# Fitting an antibody to an acidic site on a Glycomyces protein

How can an antibody grip a surface where negative charges crowd around hydrophobic side chains? Covering the hydrophobic groups is favorable, but stripping water from a neighboring carboxylate is costly unless something replaces it. Helices and an acidic loop pose this problem in the target, a methylated-DNA-[protein]-cysteine S-methyltransferase DNA binding domain-containing protein from Glycomyces.

Target sequence: MTTEREWELVRRVVEALPEGTWTSYGDLAELIGTGPRQVGAYMRDGSVEQAYRVLTAGGTVSEGFRWADGRTGKDVPDLLREDGVTVSSKGRADRSQRMSVYDLKLLAAELDDPDGTEPDDTDDWTYTEIS

Starting antibody Fv: VH: QVQLVQSGAEVKKPGASVKVSCKASGYTLNSLIVHWVRQAPGQGLEWMGRILIIIDFTKYAPRLQDRVTMTRDTSTSTVYMELSSLRSEDTAVYYCARVQPGDPGVYWGQGTTVTVSS VL: DVVMTQSPLSLPVTLGQPASISCKSSQSLLDSKGNNQLHWFQQRPGQSPRRLIYKASNRDSGVPDRFSGSGSGTDFTLKISRVEAEDVGVYYCMQARKSPNTFGQGTRLEIK

The two are predicted to dock like this:
């Protein structure tokens, strides 16, 4: 069962995604140890800023994506382009701009200790996989 | 195999700036961390900072944070370190070090000598 | 800043004999996962640094098994069981627990 703390991590990470990046429901699901469908539900219910940057594994807008006012995500490819994400004519975001689970873990570590004055578990000189 | 090639030696006057490049050849992974470490003549190593490539996040040594800028160009697999307001004590060899998933996990550039003299 | 203190600073060794280098930090380098964020580097004359040991005791691929690291918290040791001519150079410990990352002063290993 996913905790409130884990969902707060997802929110913070999505809201902190840099310009020119996107991530997938699967990458976020792996970050907190849940499934992509649960992440999709959270994105719809949670008023997360930058939620339009969370895409399918193929880099497309999810068919289930809705703005808070109920509109579909037909405008999302253009918003992604405004944010520096390369999006093909078929609506696929560039894979080289995807934040993998490893990138998301690095971002999360920076959000917890941005100045490095507190203990952290960052692997700036090593990479380790997290289950 | 990944190789890191740094730009050539520089001679600068006090007050100028220097921009050192570090280019990776071979394949590029989704996640990369590049550290910059310098070494004054006959001295030990000093960590200057690092950049998280894909997210463009930087962290600098506090002593240098007002003068150092690290940037990247993902299309050319190149990282830059720029040091401004140069002083004679900035005379050093500047190294880039790339951290990546796999084994070995750290690769070093060949070093770039920067000499600051009047 | 975390201060890293190495001893000795100069280490003349006879070929084939063991060598030991101490590194002490002013603060604990243990993280919340029980890892010591302490790394050892070798710099041969005229070359770039090379990492030998990561997280106190883990040897990088391609590093001979005569190199070993040990210690925890604030006290760390790098050992070379039998020094070879190619081991000449300067050895640095470095902590990655805190920003800025900081190196020890270096230990110069020479063959006498």
């Amino acid at each position: 069962m996913t905790t409130e703390r884990e969902w707060e991590l997802v929110r913070r990470v999505v809201e902190a995604l840099p310009e020119g990046t996107w991530t997938s429901y699967g990458d976020l699901a792996e970050l907190i140890g849940t499934g992509p469908r649960q992440v999709g539900a959270y994105m719809r219910d949670g008023s997360v800023e930058q939620a339009y940057r969370v895409l399918t594994a193929g880099g497309t807008v999810s068919e289930g994506f809705r703005w808070a006012d109920g509109r579909t995500g037909k405008d999302v490819p253009d918003l992604l382009r405004e944010d520096g994400v390369t999006v093909s004519s078929k609506g696929r975001a560039d894979r080289s701009q995807r934040m993998s689970v490893y990138d998301l873990k690095l971002l999360a570590a920076e959000l917890d200790d941005p100045d490095g004055t507190e203990p952290d578990d960052t692997d700036d000189w090593t990479y380790t996989e997290i289950s | 195999q990944v190789q890191l090639v740094q730009s050539g030696a520089e001679v600068k006057k006090p007050g100028a700036s220097v921009k050192v490049s570090c280019k990776a050849s071979g394949y590029t992974l989704n996640s990369l961390i590049v550290h910059w470490v310098r070494q004054a003549p006959g001295q030990g190593l000093e960590w200057m900072g690092r950049i998280l490539i894909i997210i463009d996040f930087t962290k600098y040594a506090p002593r240098l944070q007002d003068r150092v800028t690290m940037t990247r160009d993902t299309s050319t697999s190149t990282v830059y370190m720029e040091l401004s307001s140069l002083r004679s004590e900035d005379t050093a060899v500047y190294y880039c070090a790339r951290v990546q998933p796999g084994d070995p996990g750290v690769y070093w550039g060949q070093g770039t000598t920067v000499t600051v003299s009047s | 800043d975390v201060v890293m203190t190495q001893s000795p600073l100069s280490l003349p060794v006879t070929l084939g004999q063991p060598a030991s280098i101490s590194c002490k930090s002013s603060q604990s380098l243990l993280d919340s996962k029980g890892n010591n964020q302490l790394h050892w580097f070798q710099q041969r004359p005229g070359q770039s640094p090379r990492r030998l040991i990561y997280k106190a005791s883990n040897r990088d691929s391609g590093v001979p098994d005569r190199f070993s690291g040990s210690g925890s918290g604030t006290d760390f040791t790098l050992k070379i069981s039998r020094v070879e001519a190619e081991d000449v150079g300067v050895y640095y410990c470095m902590q990655a627990r805190k920003s800025p990352n900081t190196f020890g002063q270096g230990t110069r290993l020479e063959i006498k």

All structures and binding effects here are computed rather than measured, so they may be mistaken. Numbering runs sequentially along each chain, not by an antibody scheme. Binder residues are marked heavy or light, and each variant is compared with the working design, the best so far.

## Heavy CDR2 and light CDR1

Is predicted binding impaired by heavy I54K/light Q37L, where the isoleucine rests against target R98, M99 and D103 and the glutamine grazes target D120, D121 and T122?

Not at all; it is enhanced, and this becomes the working design. Heavy K54 forms a salt bridge with target D103 and a hydrogen bond to the R98 backbone, while light L37 meets target D123. Charge pairing plausibly helps, though neither mutation is tested alone.

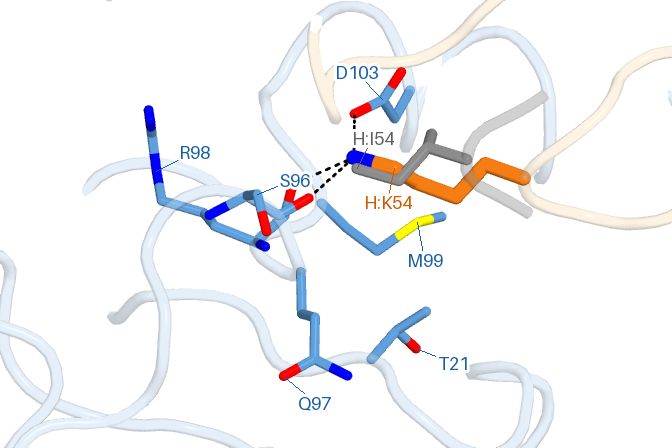
Heavy I54K near target R98, M99 and D103, with the old side chain gray, the new one orange and target residues blue. Here and below, any dashes link polar atoms that lie close in one sampled model; the description keeps to bonds found in a majority of the models.

What is the expected affinity change for heavy F57Y, which adds a hydroxyl to a ring lying against target L107 and E110?

None to speak of, so the phenylalanine stays. Tyrosine keeps only the E110 contact, and the hydroxyl apparently brings no net benefit.

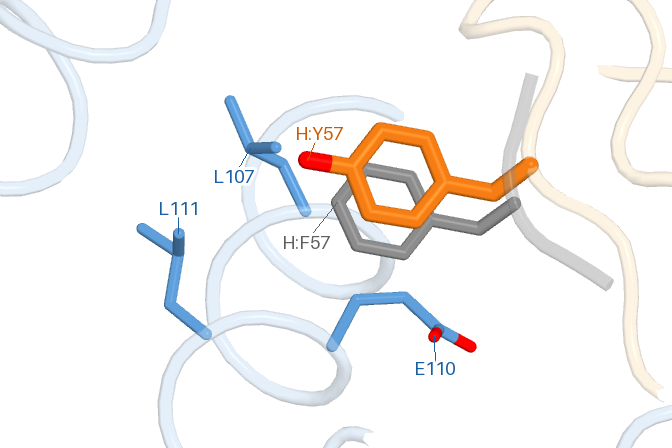
Heavy F57Y beside target L107, E110 and L111.

How does light D31S rate, given that the aspartate sits near the like charge of target D121?

Most likely neutral, by prediction, and it is set aside. Serine only brushes target D120 and D121, and light R97 loses a hydrogen bond to the target D120 backbone, perhaps offsetting the relief from repulsion.

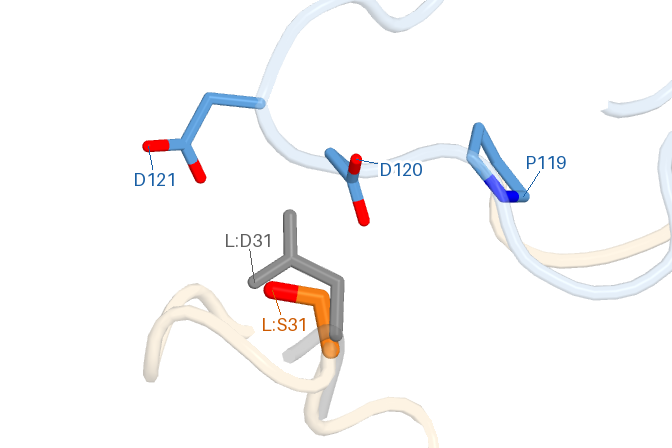
Light D31S near target P119, D120 and D121, with the old binder laid onto the new pose.

Does modelled binding suffer when heavy K54N removes the lysine that engages target R98, M99 and D103?

Yes, it is impaired, and the lysine remains. No reliable pose emerges, so the explanation is only a guess: shorter, uncharged asparagine cannot replace the salt bridge.

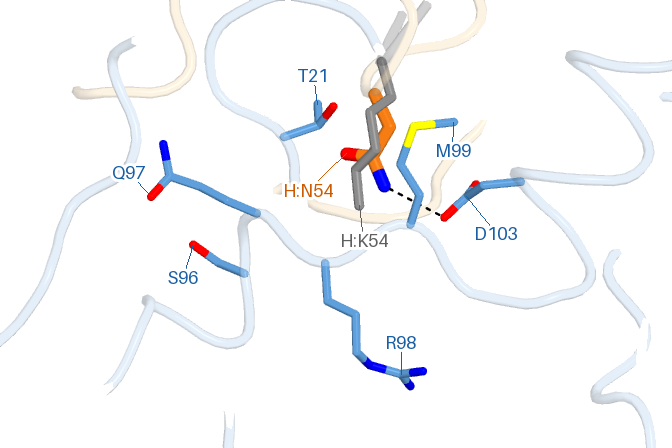
Heavy K54N with target R98, M99 and D103.

What affinity change is expected from heavy F57K/light D31S, replacing both the ring against target L107 and E110 and the acid near target D121?

An increase, and both mutations carry forward. Heavy K57 lies against target E110, light S31 hydrogen-bonds to target D121, and light K33 also gains contact with that aspartate. Since the serine alone is neutral, the lysine or the combination seems responsible, perhaps through a better match to the site's negative charge.

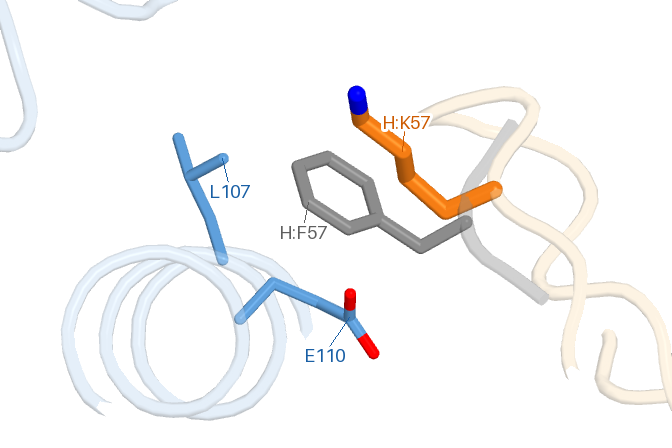
Heavy F57K beside target L107 and E110.

How does heavy I55P rate, at an isoleucine nestled against target P18, M99 and L107?

Very harmful, the prediction suggests, so it is dropped. The variant cannot be placed confidently on the target. Proline may sacrifice hydrophobic contact and distort the loop by constraining its backbone.

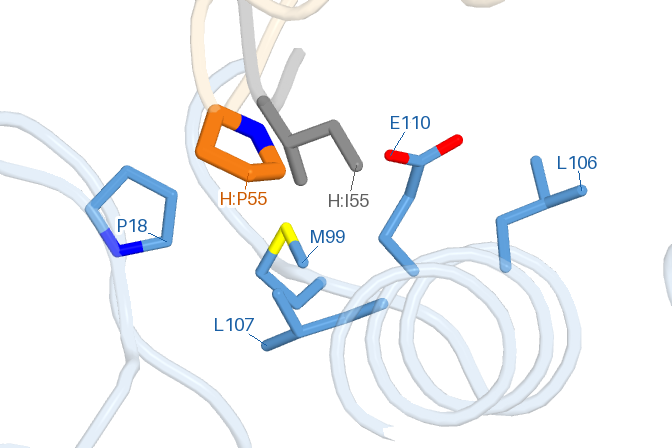
Heavy I55P laid onto the earlier design's pose, near target P18, M99 and L107.

## The pocket around target W125

Is computed binding impaired by heavy A97I, which enlarges a CDR3 alanine touching target W125?

No, it is preserved, but without a gain the working design keeps alanine. Isoleucine still touches the tryptophan, while heavy V37 and W108 lose contact with it and heavy H35 loses a hydrogen bond to it. The extra bulk seems merely to trade one set of contacts for another.

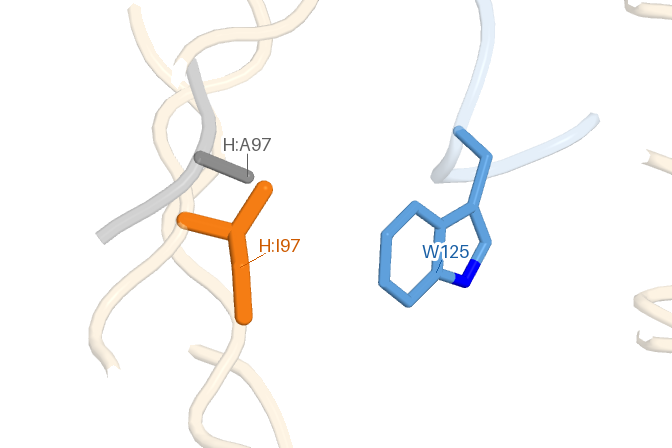
Heavy A97I against target W125.

## Heavy positions 54 and 55, and light 31

What is the expected effect on affinity of heavy K54V/I55Y, which replaces the lysine paired with target D103 and the isoleucine against target P18, M99 and L107?

A large decrease, and neither mutation is kept. There is no trustworthy pose to interpret. Valine cannot form the salt bridge and tyrosine may be too bulky, but their effects cannot be separated.

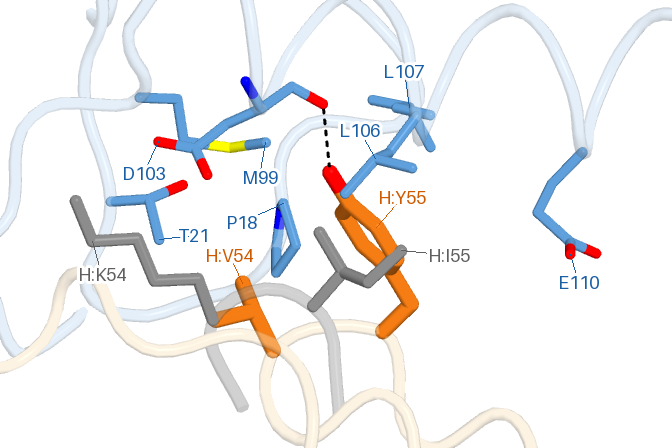
Heavy K54V/I55Y among target P18, M99, D103 and L107.

How does heavy K54R/light S31K rate, changing that same lysine and the serine hydrogen-bonded to target D121?

It is predicted to be harmful, so the working design stands. Arginine keeps the salt bridge and bonds to the target S96 and R98 backbones, while light K31 reaches target E118 and the D120 backbone. However, position 54 no longer rests on target M99, the serine's bond disappears, and heavy K57 and light R97 lose contact with target E110 and P119, respectively. Either mutation could be responsible.

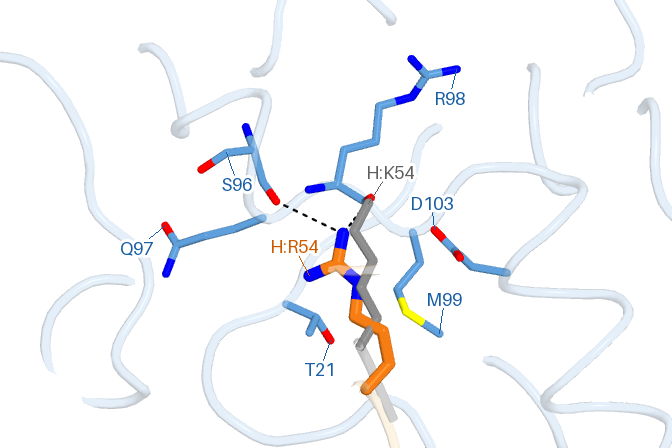
Heavy K54R near target S96, R98, M99 and D103.

## Heavy CDR1

Is predicted binding weakened by heavy I33V, which trims a side chain touching target L106 and D124?

No, it is strengthened, and valine joins the working design. It touches target L106 and Y127, while heavy I55, V99 and P101 gain contacts with target L106, Y127 and Y102, respectively. A few other contacts lapse, but the smaller residue may let the surrounding loops settle more favorably.

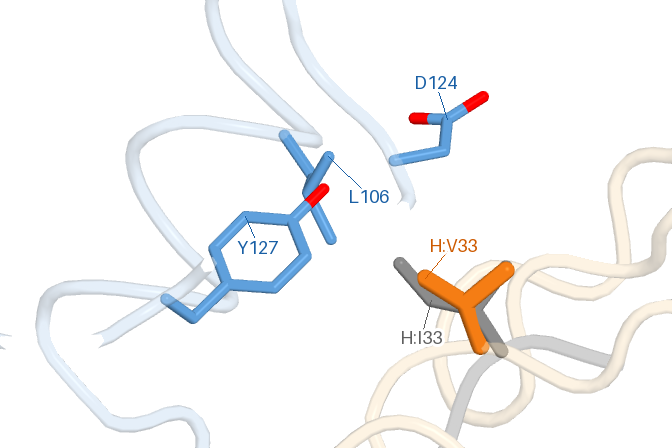
Heavy I33V with target L106, D124 and Y127.

What change in affinity is expected when heavy V33S replaces that valine against target L106 and Y127?

A decrease, so valine stays. Serine hydrogen-bonds to the target D124 backbone but gives up both of those contacts, and heavy V99 and P101 lose their new tyrosine partners. The position appears to need some hydrophobic bulk.

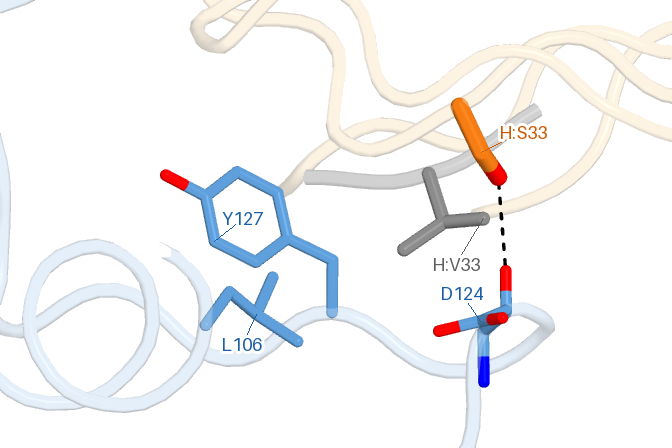
Heavy V33S with target L106, D124 and Y127.

How does heavy L32H rate, where the leucine leans on target Y102 and Y127?

Most likely harmful, as modelled, and leucine is retained. Histidine touches both tyrosines and adds a hydrogen bond to target D103, yet heavy I55, V99 and P101 lose the contacts they gain with heavy V33 and partly shift elsewhere. That rearrangement may outweigh the added bond.

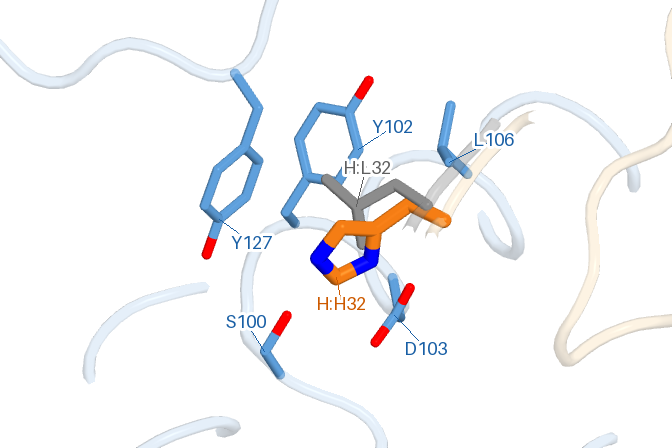
Heavy L32H near target Y102, D103 and Y127.

## Light CDR1 at the acidic loop

Is modelled binding impaired by light H39A, which removes a histidine that hydrogen-bonds to target D123 and touches W125?

On the contrary, it is enhanced, and alanine is carried forward. It makes no lasting target contact, while light R51 gains a hydrogen bond to target T126 and light K55 loses touch with that threonine. These contacts do not clearly explain the gain.

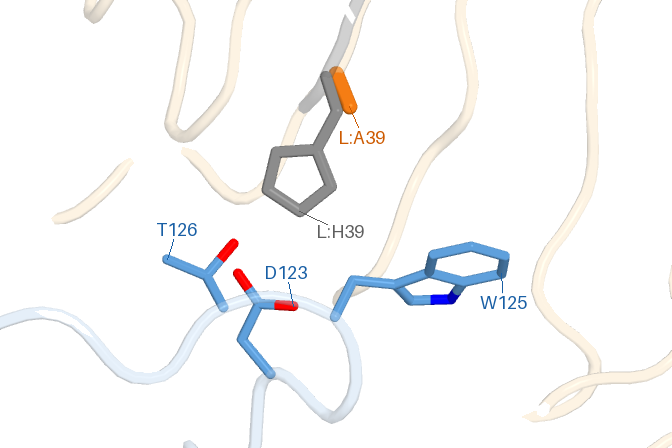
Light H39A beside target D123, W125 and T126.

## The heavy chain along the target helix

What is the expected affinity change for heavy V33I, now that the valine only skims target L106, D124 and Y127?

A decrease, and valine remains. Isoleucine restores contact with target L106 and D124, but heavy L32 loses target Y127. As in the earlier comparison, the extra carbon seems to hinder the fit of its neighbors.

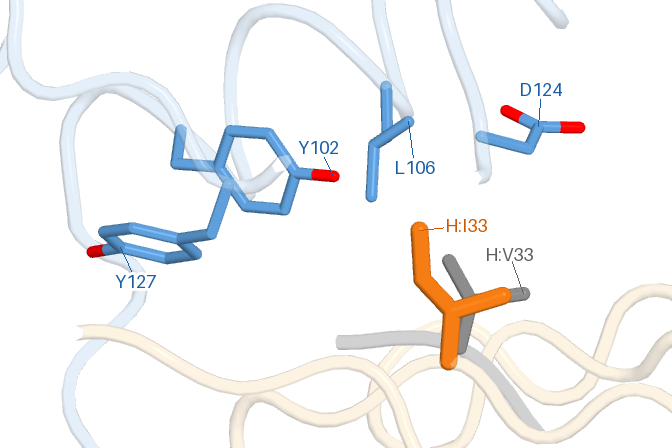
Heavy V33I among target Y102, L106, D124 and Y127.

How does heavy K57Y rate, exchanging the lysine alongside target E110 for a ring?

Strongly harmful, by prediction, so lysine is kept. Tyrosine touches target L107 and E110, but heavy L32 loses target Y102 and Y127, and heavy I55 loses target L106. With phenylalanine and tyrosine ranking alike earlier, the missing positive charge may matter, although the lysine shows no salt bridge.

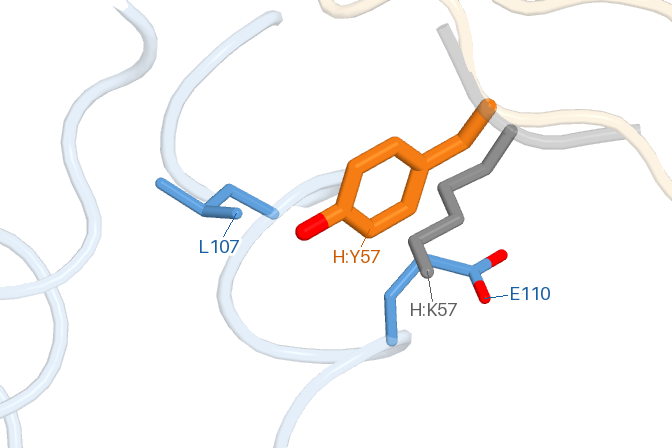
Heavy K57Y beside target L107 and E110.

## The whole interface

The best design overall carries heavy I33V/I54K/F57K and light D31S/Q37L/H39A. It is predicted to bind far better than the start, with moderate confidence in the modelled interface.

Its sequence: VH: QVQLVQSGAEVKKPGASVKVSCKASGYTLNSLVVHWVRQAPGQGLEWMGRILIKIDKTKYAPRLQDRVTMTRDTSTSTVYMELSSLRSEDTAVYYCARVQPGDPGVYWGQGTTVTVSS VL: DVVMTQSPLSLPVTLGQPASISCKSSQSLLSSKGNNLLAWFQQRPGQSPRRLIYKASNRDSGVPDRFSGSGSGTDFTLKISRVEAEDVGVYYCMQARKSPNTFGQGTRLEIK

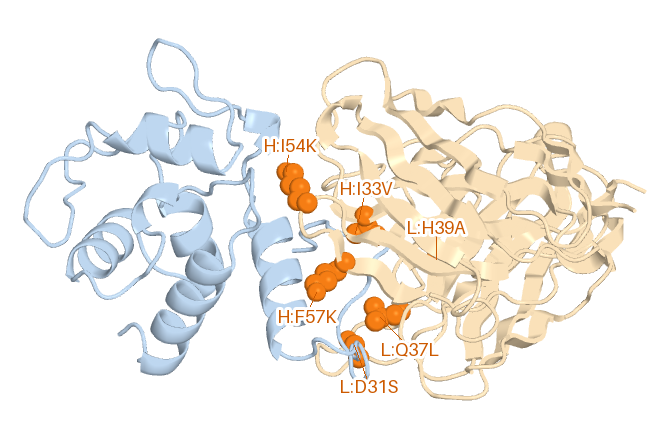
The final complex, with the target pale blue, the binder pale orange and side chains that differ from the start as orange spheres.

What does this target want from a binder?

The predictions favor a largely hydrophobic pocket for target W125, lined by heavy H35, V37, A97, V99, V106 and W108 and light F41 and M94, though most of that lining is untested. Nearby, they prefer alanine to histidine at light 39. Light S31 and L37 suit the acidic loop, but each improves the design only in a pair of mutations.

Along the helix, they favor lysine at heavy 54 for target D103 and at heavy 57 near target E110, with heavy R50 bridging target E110 and D124. Aliphatic side chains fare best at heavy 32, 33 and 55: leucine, valine and isoleucine, respectively.

They argue against removing either lysine, against proline at heavy 55 or histidine at heavy 32, and against serine or isoleucine at heavy 33. Adding a positive charge or hydrogen bond is no guarantee of better predicted binding when neighboring contacts are lost.